The binder covers a surface of an N-acetyltransferase domain-containing protein made up of helical stretches, neighboring loops and a small piece of strand. Alanines and larger hydrophobic side chains lie here among several acidic residues. The binder is a 65-residue miniprotein with an N-terminal loop and two helices. All structures and binding effects below are model predictions, and experiments could show otherwise.

Target sequence: MSPSLTVRRIAADQGAVFRELRTASLREAPYAFGETLEDALSADAATFDATAAEHAVSFIATTFILYTEGHPAGLVEAYFDDTAARRAFVCELWVAPAVRHLRGGELLVDTASAWLAGEGAMEIYAWVADANRNAMRFYEALGFGPTGEHRRVVRAPEQAESLLVRHVPTTSQVFQQ

Starting binder sequence: MRKPEKNMTEEEREAFKAELVGILLAELVELIRRYANGESGDMTEEEFQRWVRLGIRAIERVLNS

Structure prediction before any mutation:
């Protein structure tokens, strides 16, 4: 029997779990995210606690945590940006290497997508590093495609990212109970 | 908000709920401020009203938890 995987929205008291997962993600891939390992390690516990409390209840931004056999093993952030378009994003996706073969990343993105759709999103965006071919294939397999929009990473300006988009099926918004 | 678990007193649980409602109210107020000041781009009045209803529902969920 395969190990059980669950994804749950972050709880207000999970600041320490959030900190541990973010720190682990940055140690593995320091250039794949907008926050550096130094930023995460310098942030005090109160910052992670405040974010967990906000993300547990916010209608604008949240975090989902992947569990394998009840142990935290990954995360993804979902949010609406503060631009005029209010685009919906998934970001900061990470799954611990030991359980990466179990499709936890798909479950995380699908769960985050469902939350964004329930909050009104019609399209879901992700910034993916051009050099990260595994992430590109992963998002493509989940139905993301290129928008043609690109950017340079602020803390690693020699690295470029491409903006990908996936359309949300509208039938999920008519579901009642 | 370090100890929002089942061992909290009733007073501590109500203070915890109030803190979460405060976070949601701040989010809702910012949404309203941006729309009123023309800082929400091409957001329609219907979309704005939907966002406000979502914020109200989020507050209700906390109050009913």
């Amino acid at each position: 029997m395969s190990p059980s995987l669950t994804v749950r929205r972050i709880a207000a008291d999970q600041g320490a779990v959030f900190r541990e997962l973010r720190t682990a993600s940055l140690r593995e891939a320091p250039y794949a995210f907008g926050e550096t390992l130094e930023d995460a390690l310098s942030a005090d516990a109160a910052t992670f606690d405040a974010t967990a409390a906000e993300h547990a209840v916010s209608f604008i931004a949240t975090t989902f945590i992947l569990y394998t056999e009840g142990h935290p093993a990954g995360l993804v952030e979902a949010y609406f940006d503060d631009t005029a378009a209010r685009r919906a994003f998934v970001c900061e996706l990470w799954v611990a290497p030991a359980v990466r073969h179990l499709r936890g990343g798909e479950l995380l993105v699908d769960t985050a997508s469902a939350w964004l759709a329930g909050e009104g999103a019609m399209e879901i965006y992700a910034w993916v590093a051009d050099a990260n071919r595994n992430a590109m294939r992963f998002y493509e397999a989940l139905g993301f495609g290129p928008t043609g929009e690109h950017r340079r990473v602020v803390r690693a300006p020699e690295q470029a990212e491409s903006l990908l988009v996936r359309h949300v099926p509208t039938t999920s918004q008519v579901f009642q109970q | 908000m370090r100890k929002p678990e089942k061992n909290m007193t009733e007073e501590e649980r109500e203070a915890f709920k109030a803190e979460l409602v405060g976070i949601l109210l701040a989010e809702l107020v910012e949404l309203i401020r941006r729309y009123a000041n023309g800082e929400s781009g091409d957001m329609t009045e219907e979309e704005f009203q939907r966002w406000v209803r979502l914020g109200i529902r989020a507050i209700e969920r906390v109050l009913n938890s």

Each variant is compared with the parent sequence, meaning the best design up to that point. Edits always refer to binder positions.

## Variant 1: R2K

Binder Arg2, in the N-terminal loop, has no steady contact with the target. With R2K, predicted binding is essentially unchanged. Lysine finds no partner either, so exchanging one positive side chain for another seems to matter little. Elsewhere, binder Arg50 loses its hydrogen bond to the backbone of target Glu119 at no evident cost. The parent sequence stays.

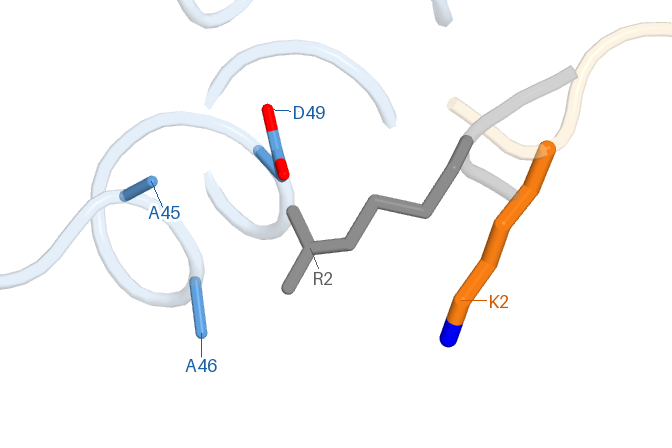
R2K near target Ala45, Ala46 and Asp49, with the old side chain gray, the new one orange and target residues blue. Dashes in these pictures mark polar contacts in a single prediction; the description keeps to bonds found in a majority of the models.

## Variant 2: P4I

P4I replaces a loop proline that rests against target Asp13. The variant ranks about level with the parent sequence and is not kept. Isoleucine only grazes Asp13, while binder Arg34 gains a hydrogen bond to the backbone of target Asp82. The proline's contact appears dispensable.

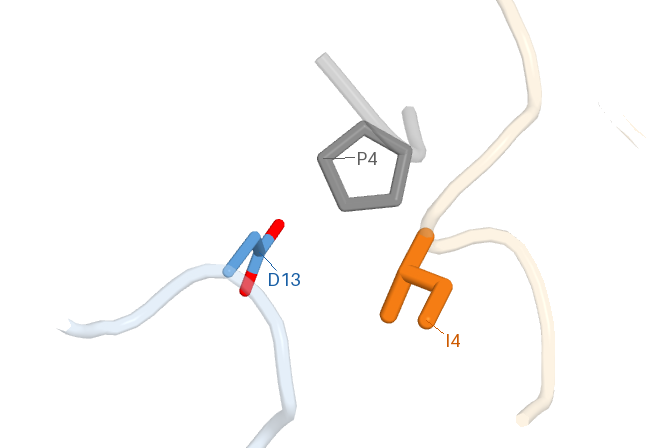
P4I beside target Asp13, with the old binder superimposed on the new pose.

## Variant 3: E27Q

Binder Glu27, on helix 1, hydrogen-bonds to target Ser58 and the Phe59 backbone and packs against Ser58, Phe59 and Ile60. It also lies near the like charge of target Glu54. E27Q is predicted to improve binding and is carried forward.

Gln27 keeps the Ser58 bond and the packing with Phe59 and Ile60. It gives up the backbone bond but now hydrogen-bonds to Glu54. An amide is about the size of a carboxylate, yet is neutral and can donate hydrogen bonds, so the edit probably turns a repulsion into an attraction.

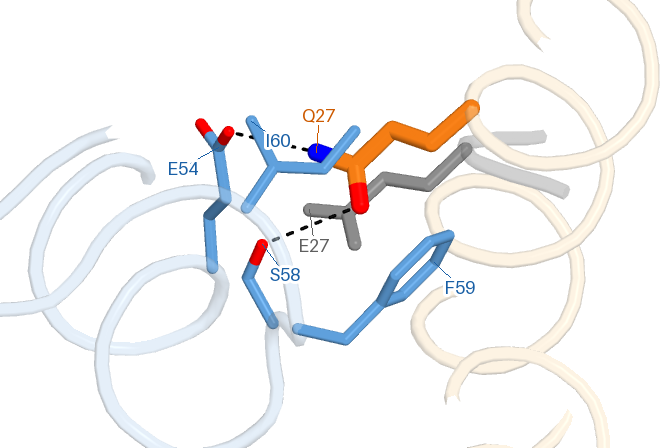
E27Q among target Glu54, Ser58, Phe59 and Ile60.

## Variant 4: W51N

On helix 2, binder Trp51 lies against target Phe59 and Phe80. W51N ranks far lower and is discarded. The complex can no longer be modelled with confidence, leaving no reliable contacts to inspect. A small polar amide is presumably unable to replace the broad indole ring against the phenylalanines.

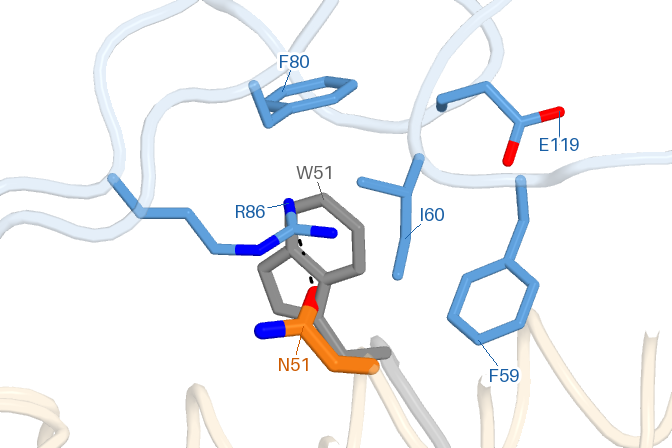
W51N with target Phe59, Ile60, Phe80, Arg86 and Glu119.

## Variant 5: A58M

A58M lengthens a helix 2 side chain whose methyl group meets target Phe59. Predicted binding is sharply reduced, and the edit is dropped. No dependable pose emerges. Alanine already reaches the ring, so there may be no room for methionine without pushing the helix away.

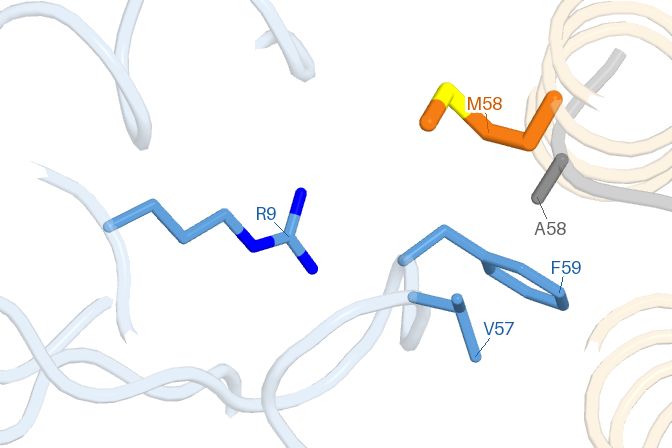
A58M with target Arg9, Val57 and Phe59.

## Variant 6: L24Y

Binder Leu24, on helix 1, sits against target Val57 and Phe59. L24Y is far inferior by the score, so leucine stays. The binder's placement becomes uncertain. A plausible reading is that the longer, rigid tyrosine side chain does not fit where helix 1 approaches the target.

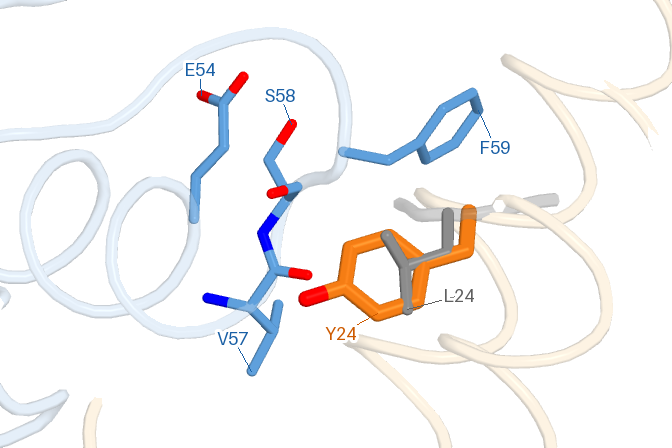
L24Y near target Glu54, Val57, Ser58 and Phe59, with the variant superimposed on the earlier design's pose.

## Variant 7: L54R

Binder Leu54, on helix 2, contacts both target Phe59 and Glu119. With L54R, predicted binding is improved, and the parent sequence becomes E27Q/L54R.

Arg54 preserves both contacts and adds a salt bridge to Glu119 and a hydrogen bond to its backbone. Arginine likely suits this boundary between nonpolar and acidic surface because its aliphatic stem can pack while its charged tip engages the glutamate.

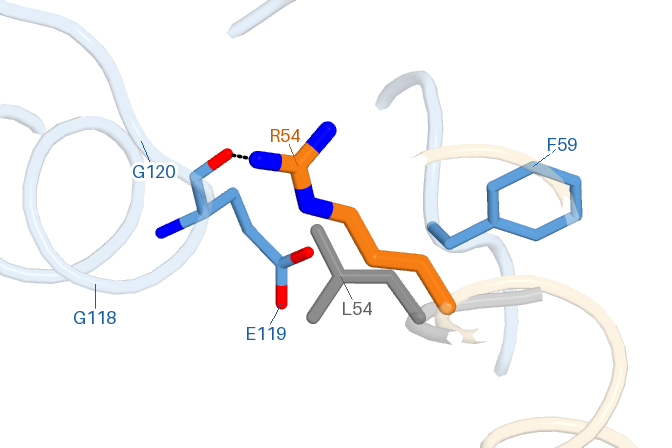
L54R with target Phe59, Gly118, Glu119 and Gly120.

## Variant 8: W51M

W51M puts a flexible hydrophobic chain in place of the indole that contacts target Phe59 and Phe80. This variant ranks lower and is set aside.

Met51 reaches Phe59 but not Phe80, and binder Arg54 and Ala58 both come off Phe59. New contacts do not compensate: binder Leu28 meets Phe59, and binder Gly41 and Arg54 hydrogen-bond to the backbones of target Ala84 and Gly118, respectively. Hydrophobicity alone seems insufficient, and the indole's breadth may help seat helix 2.

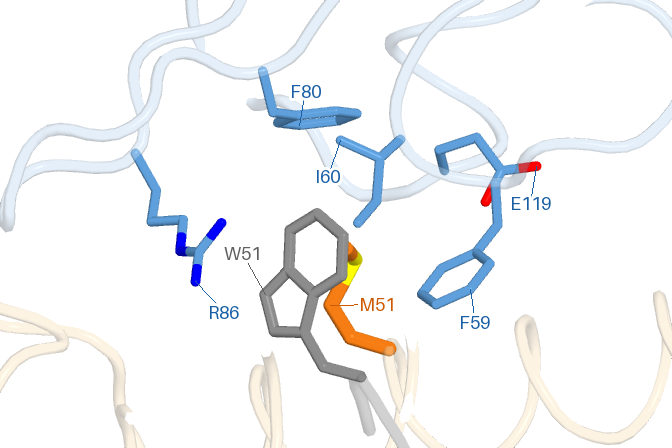
W51M with target Phe59, Ile60, Phe80, Arg86 and Glu119.

## Variant 9: E5Y

Binder Glu5, in the N-terminal loop, has no steady contact in the parent sequence, although it lay near target Asp13 in the starting design. E5Y is predicted to improve binding greatly, making E5Y/E27Q/L54R the parent sequence.

Tyr5 forms a backbone hydrogen bond with Asp13, and binder Met1 now packs against target Gly15, Ala16 and Ala45. Removing a negative charge near an aspartate may let the whole loop settle onto the target. No steady contact involves the tyrosine ring, so its own contribution is unclear.

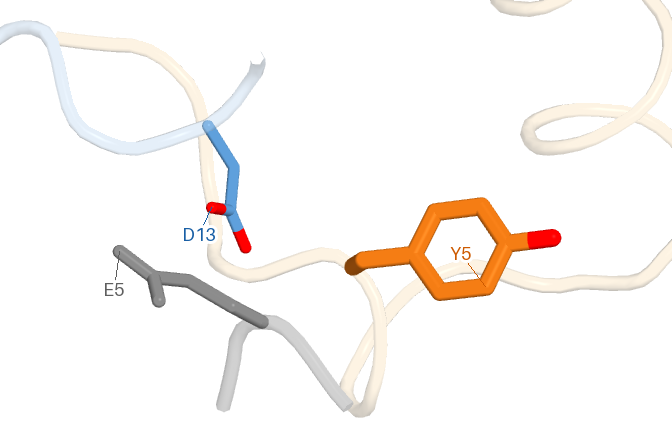
E5Y beside target Asp13, with the old binder superimposed on the new pose.

## Variant 10: K3R

Binder Lys3, in the same loop, only brushes target Asp13. K3R reduces predicted binding and is not adopted. Arginine keeps the positive charge and touches Asp13 just as lightly, so the contacts do not explain the loss.

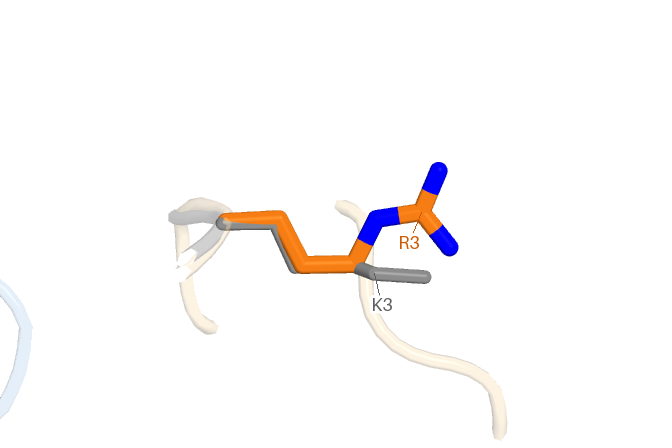
K3R, with no target residue near enough to be drawn.

## Variant 11: R34K

Binder Arg34, on helix 1, hydrogen-bonds to the backbone of target Asp82 and sits near the like charge of target Arg86. R34K leaves predicted binding about the same, and the parent sequence stands. Lysine makes only faint contact with Asp82. Either the lost bond is worth little, or less repulsion from Arg86 offsets it.

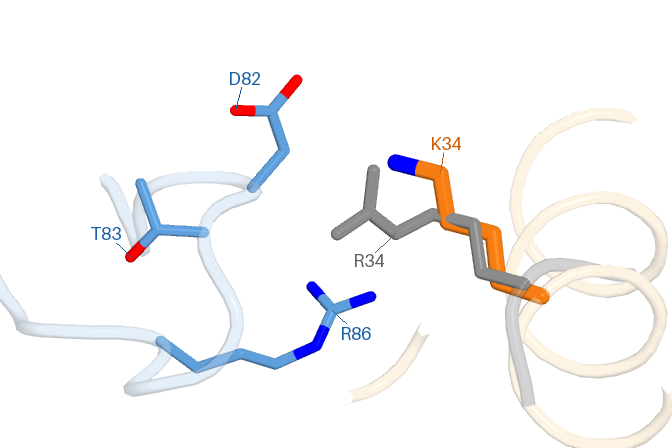
R34K near target Asp82, Thr83 and Arg86.

## Variant 12: R57L

R57L removes the charge from a helix 2 residue that has no lasting target contact. By the score the two designs are about equal, so arginine remains. Leucine also stays clear of the target. Both residues are comfortable in helices, which may be all this position requires.

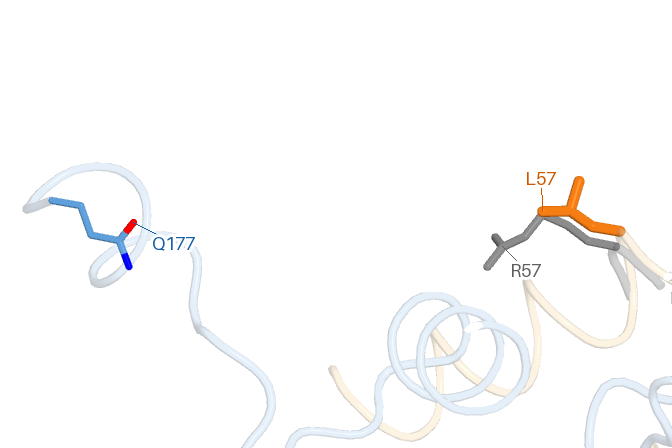
R57L with target Gln177.

## Variant 13: V62I

Near the end of helix 2, binder Val62 packs against target Val57. V62I is predicted to impair binding and is left behind.

Although larger, isoleucine hardly reaches Val57. Binder Arg54 and Ala58 lose their packing with target Phe59, while binder Leu28 gains it and Arg54 bonds to the target Gly118 backbone. The added carbon may shift helix 2 out of its close fit.

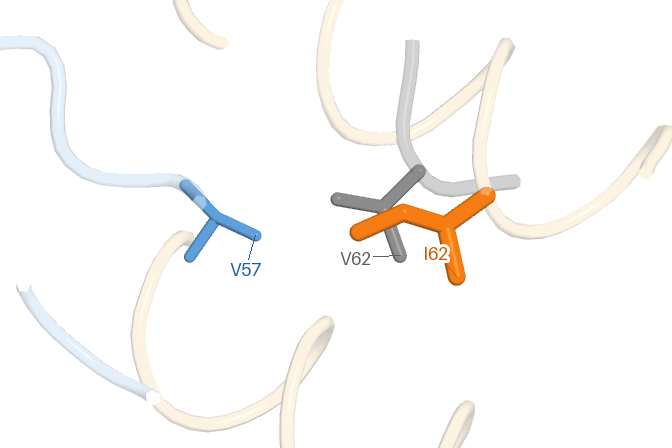
V62I beside target Val57.

## Variant 14: R34Q

R34Q neutralizes the binder arginine that bonds to the target Asp82 backbone and lies near target Arg86. There is no appreciable change in predicted binding, and the edit is not retained. Gln34 hydrogen-bonds to both Asp82 and Arg86, and the like-charge pairing is gone. That this tidier arrangement brings no gain suggests the position contributes little.

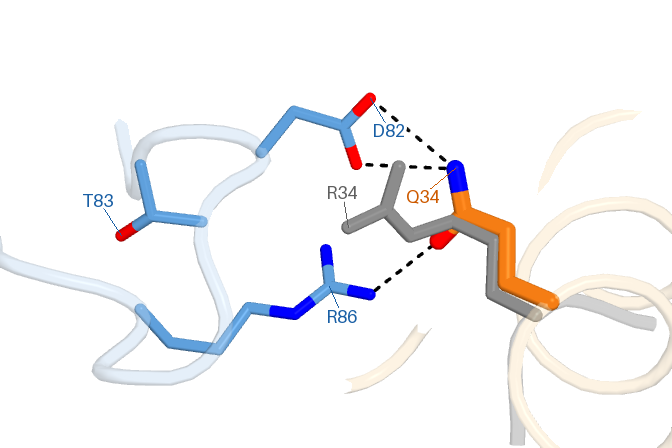
R34Q near target Asp82, Thr83 and Arg86.

## Variant 15: W51Q

In the current parent sequence, binder Trp51 packs against target Phe59, Phe80 and Arg86. W51Q is inferior by the score, and tryptophan stays.

Gln51 trades all of that packing for a hydrogen bond to the target Glu119 backbone. Binder Arg54 switches its backbone partner from Glu119 to Gly118, and both it and binder Ala58 leave Phe59. As with asparagine and methionine, the likely problem is a side chain too small to span the aromatic patch.

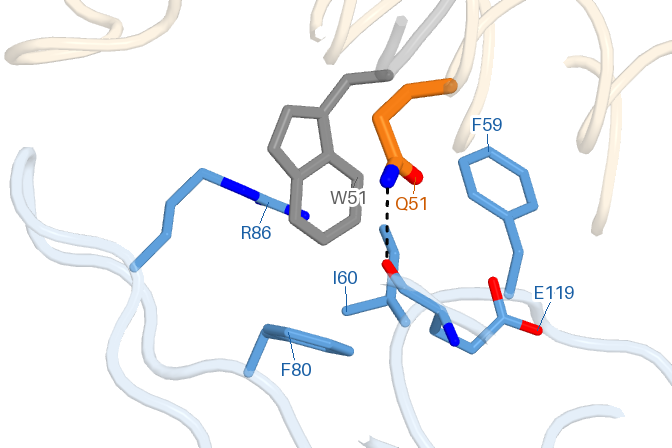
W51Q with target Phe59, Ile60, Phe80, Arg86 and Glu119.

## Variant 16: R2I

Binder Arg2 now packs against target Asp49 and makes a backbone hydrogen bond with it. With R2I the design ranks lower, so the parent sequence is kept.

Ile2 still touches Asp49, but the hydrogen bond disappears and binder Met1 loses target Gly15. A β-branched, nonpolar residue may disturb the loop's path over this acidic spot. Lysine, tolerated earlier, is unbranched and positive, though it was tried before this position had a steady contact.

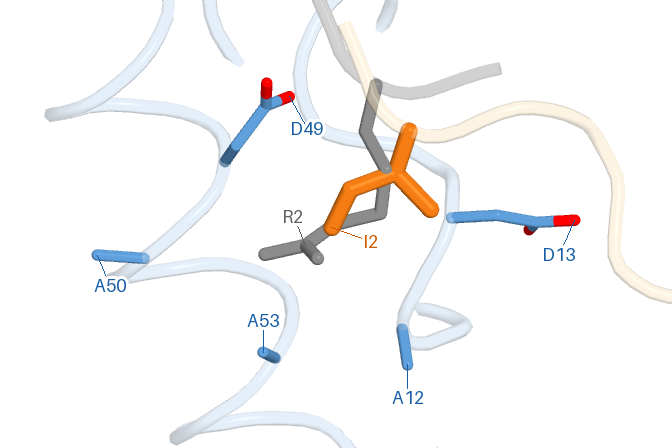
R2I with target Ala12, Asp13, Asp49, Ala50 and Ala53.

## Variant 17: L24N

L24N places a polar residue where binder Leu24 meets target Val57 and Phe59. Predicted binding is about unchanged, and leucine is retained. Asn24 loses Phe59 but still packs against Val57 and hydrogen-bonds to its backbone, perhaps an even trade. Taken with the tyrosine result, this suggests size matters more here than hydrophobicity.

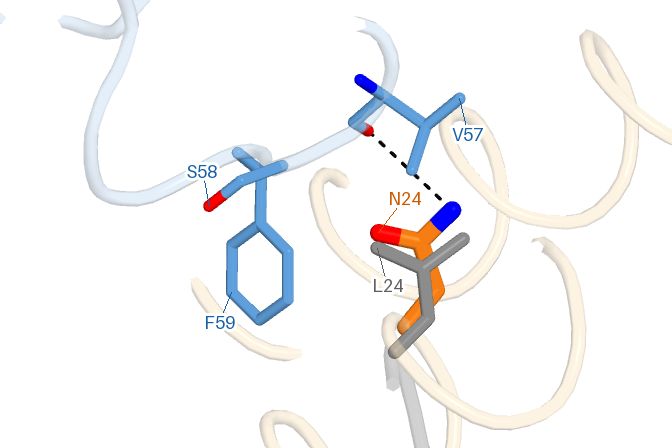
L24N with target Val57, Ser58 and Phe59.

## Variant 18: R57P

R57P puts proline into helix 2 at an arginine with no steady target contact. Predicted binding is reduced, and the edit is dropped. Pro57 makes no contact either, but neighboring binder Ala58 loses target Phe59. Unlike leucine, proline lacks the backbone NH needed for helical hydrogen bonding, so it probably distorts the helix.

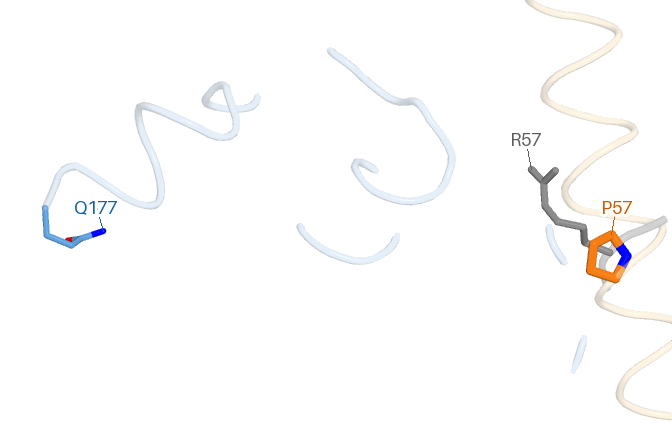
R57P with target Gln177.

## The final design

The best design overall is E5Y/E27Q/L54R. It ranks far higher than the starting binder, and its interface is predicted with confidence. In this model binder Arg54 keeps its packing and its backbone hydrogen bond with target Glu119, though the earlier salt bridge is not seen.

Final binder sequence: MRKPYKNMTEEEREAFKAELVGILLAQLVELIRRYANGESGDMTEEEFQRWVRRGIRAIERVLNS

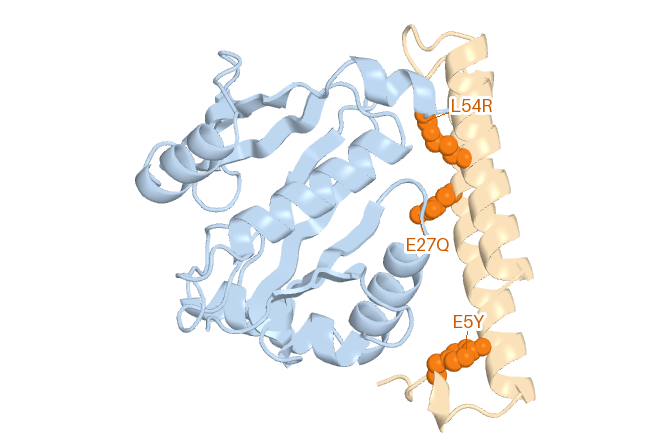
The whole final complex, with the target pale blue, the binder pale orange and the side chains that differ from the start as orange spheres.

## What the target wants from a binder

The predictions favor a close fit around target Val57, Phe59 and Phe80. On the binder, that means a broad aromatic side chain at 51, where tryptophan outranks every replacement tried, a small alanine at 58 and valine at 62. Position 24 accepts leucine or asparagine. Binder Phe16, Leu20 and Ile23 extend the packing over target Ala12, Ala53, Glu54 and Val57, but were not varied.

Around this patch, the predictions favor side chains compatible with the target's acidic residues: a neutral glutamine at 27 beside Glu54, and arginine at 54 between Phe59 and Glu119. Tyrosine in place of glutamate at 5 gives the largest predicted gain, with the N-terminal loop lying against target Asp13 and Asp49. That loop does best keeping lysine at 3 and arginine at 2. Binder positions 4 and 34 tolerate the edits tried, and 57 tolerates leucine.

The features to avoid are negative charges facing target Asp13 or Glu54, extra bulk at binder positions 24, 58 and 62, a smaller residue at 51, isoleucine at 2, and proline within helix 2.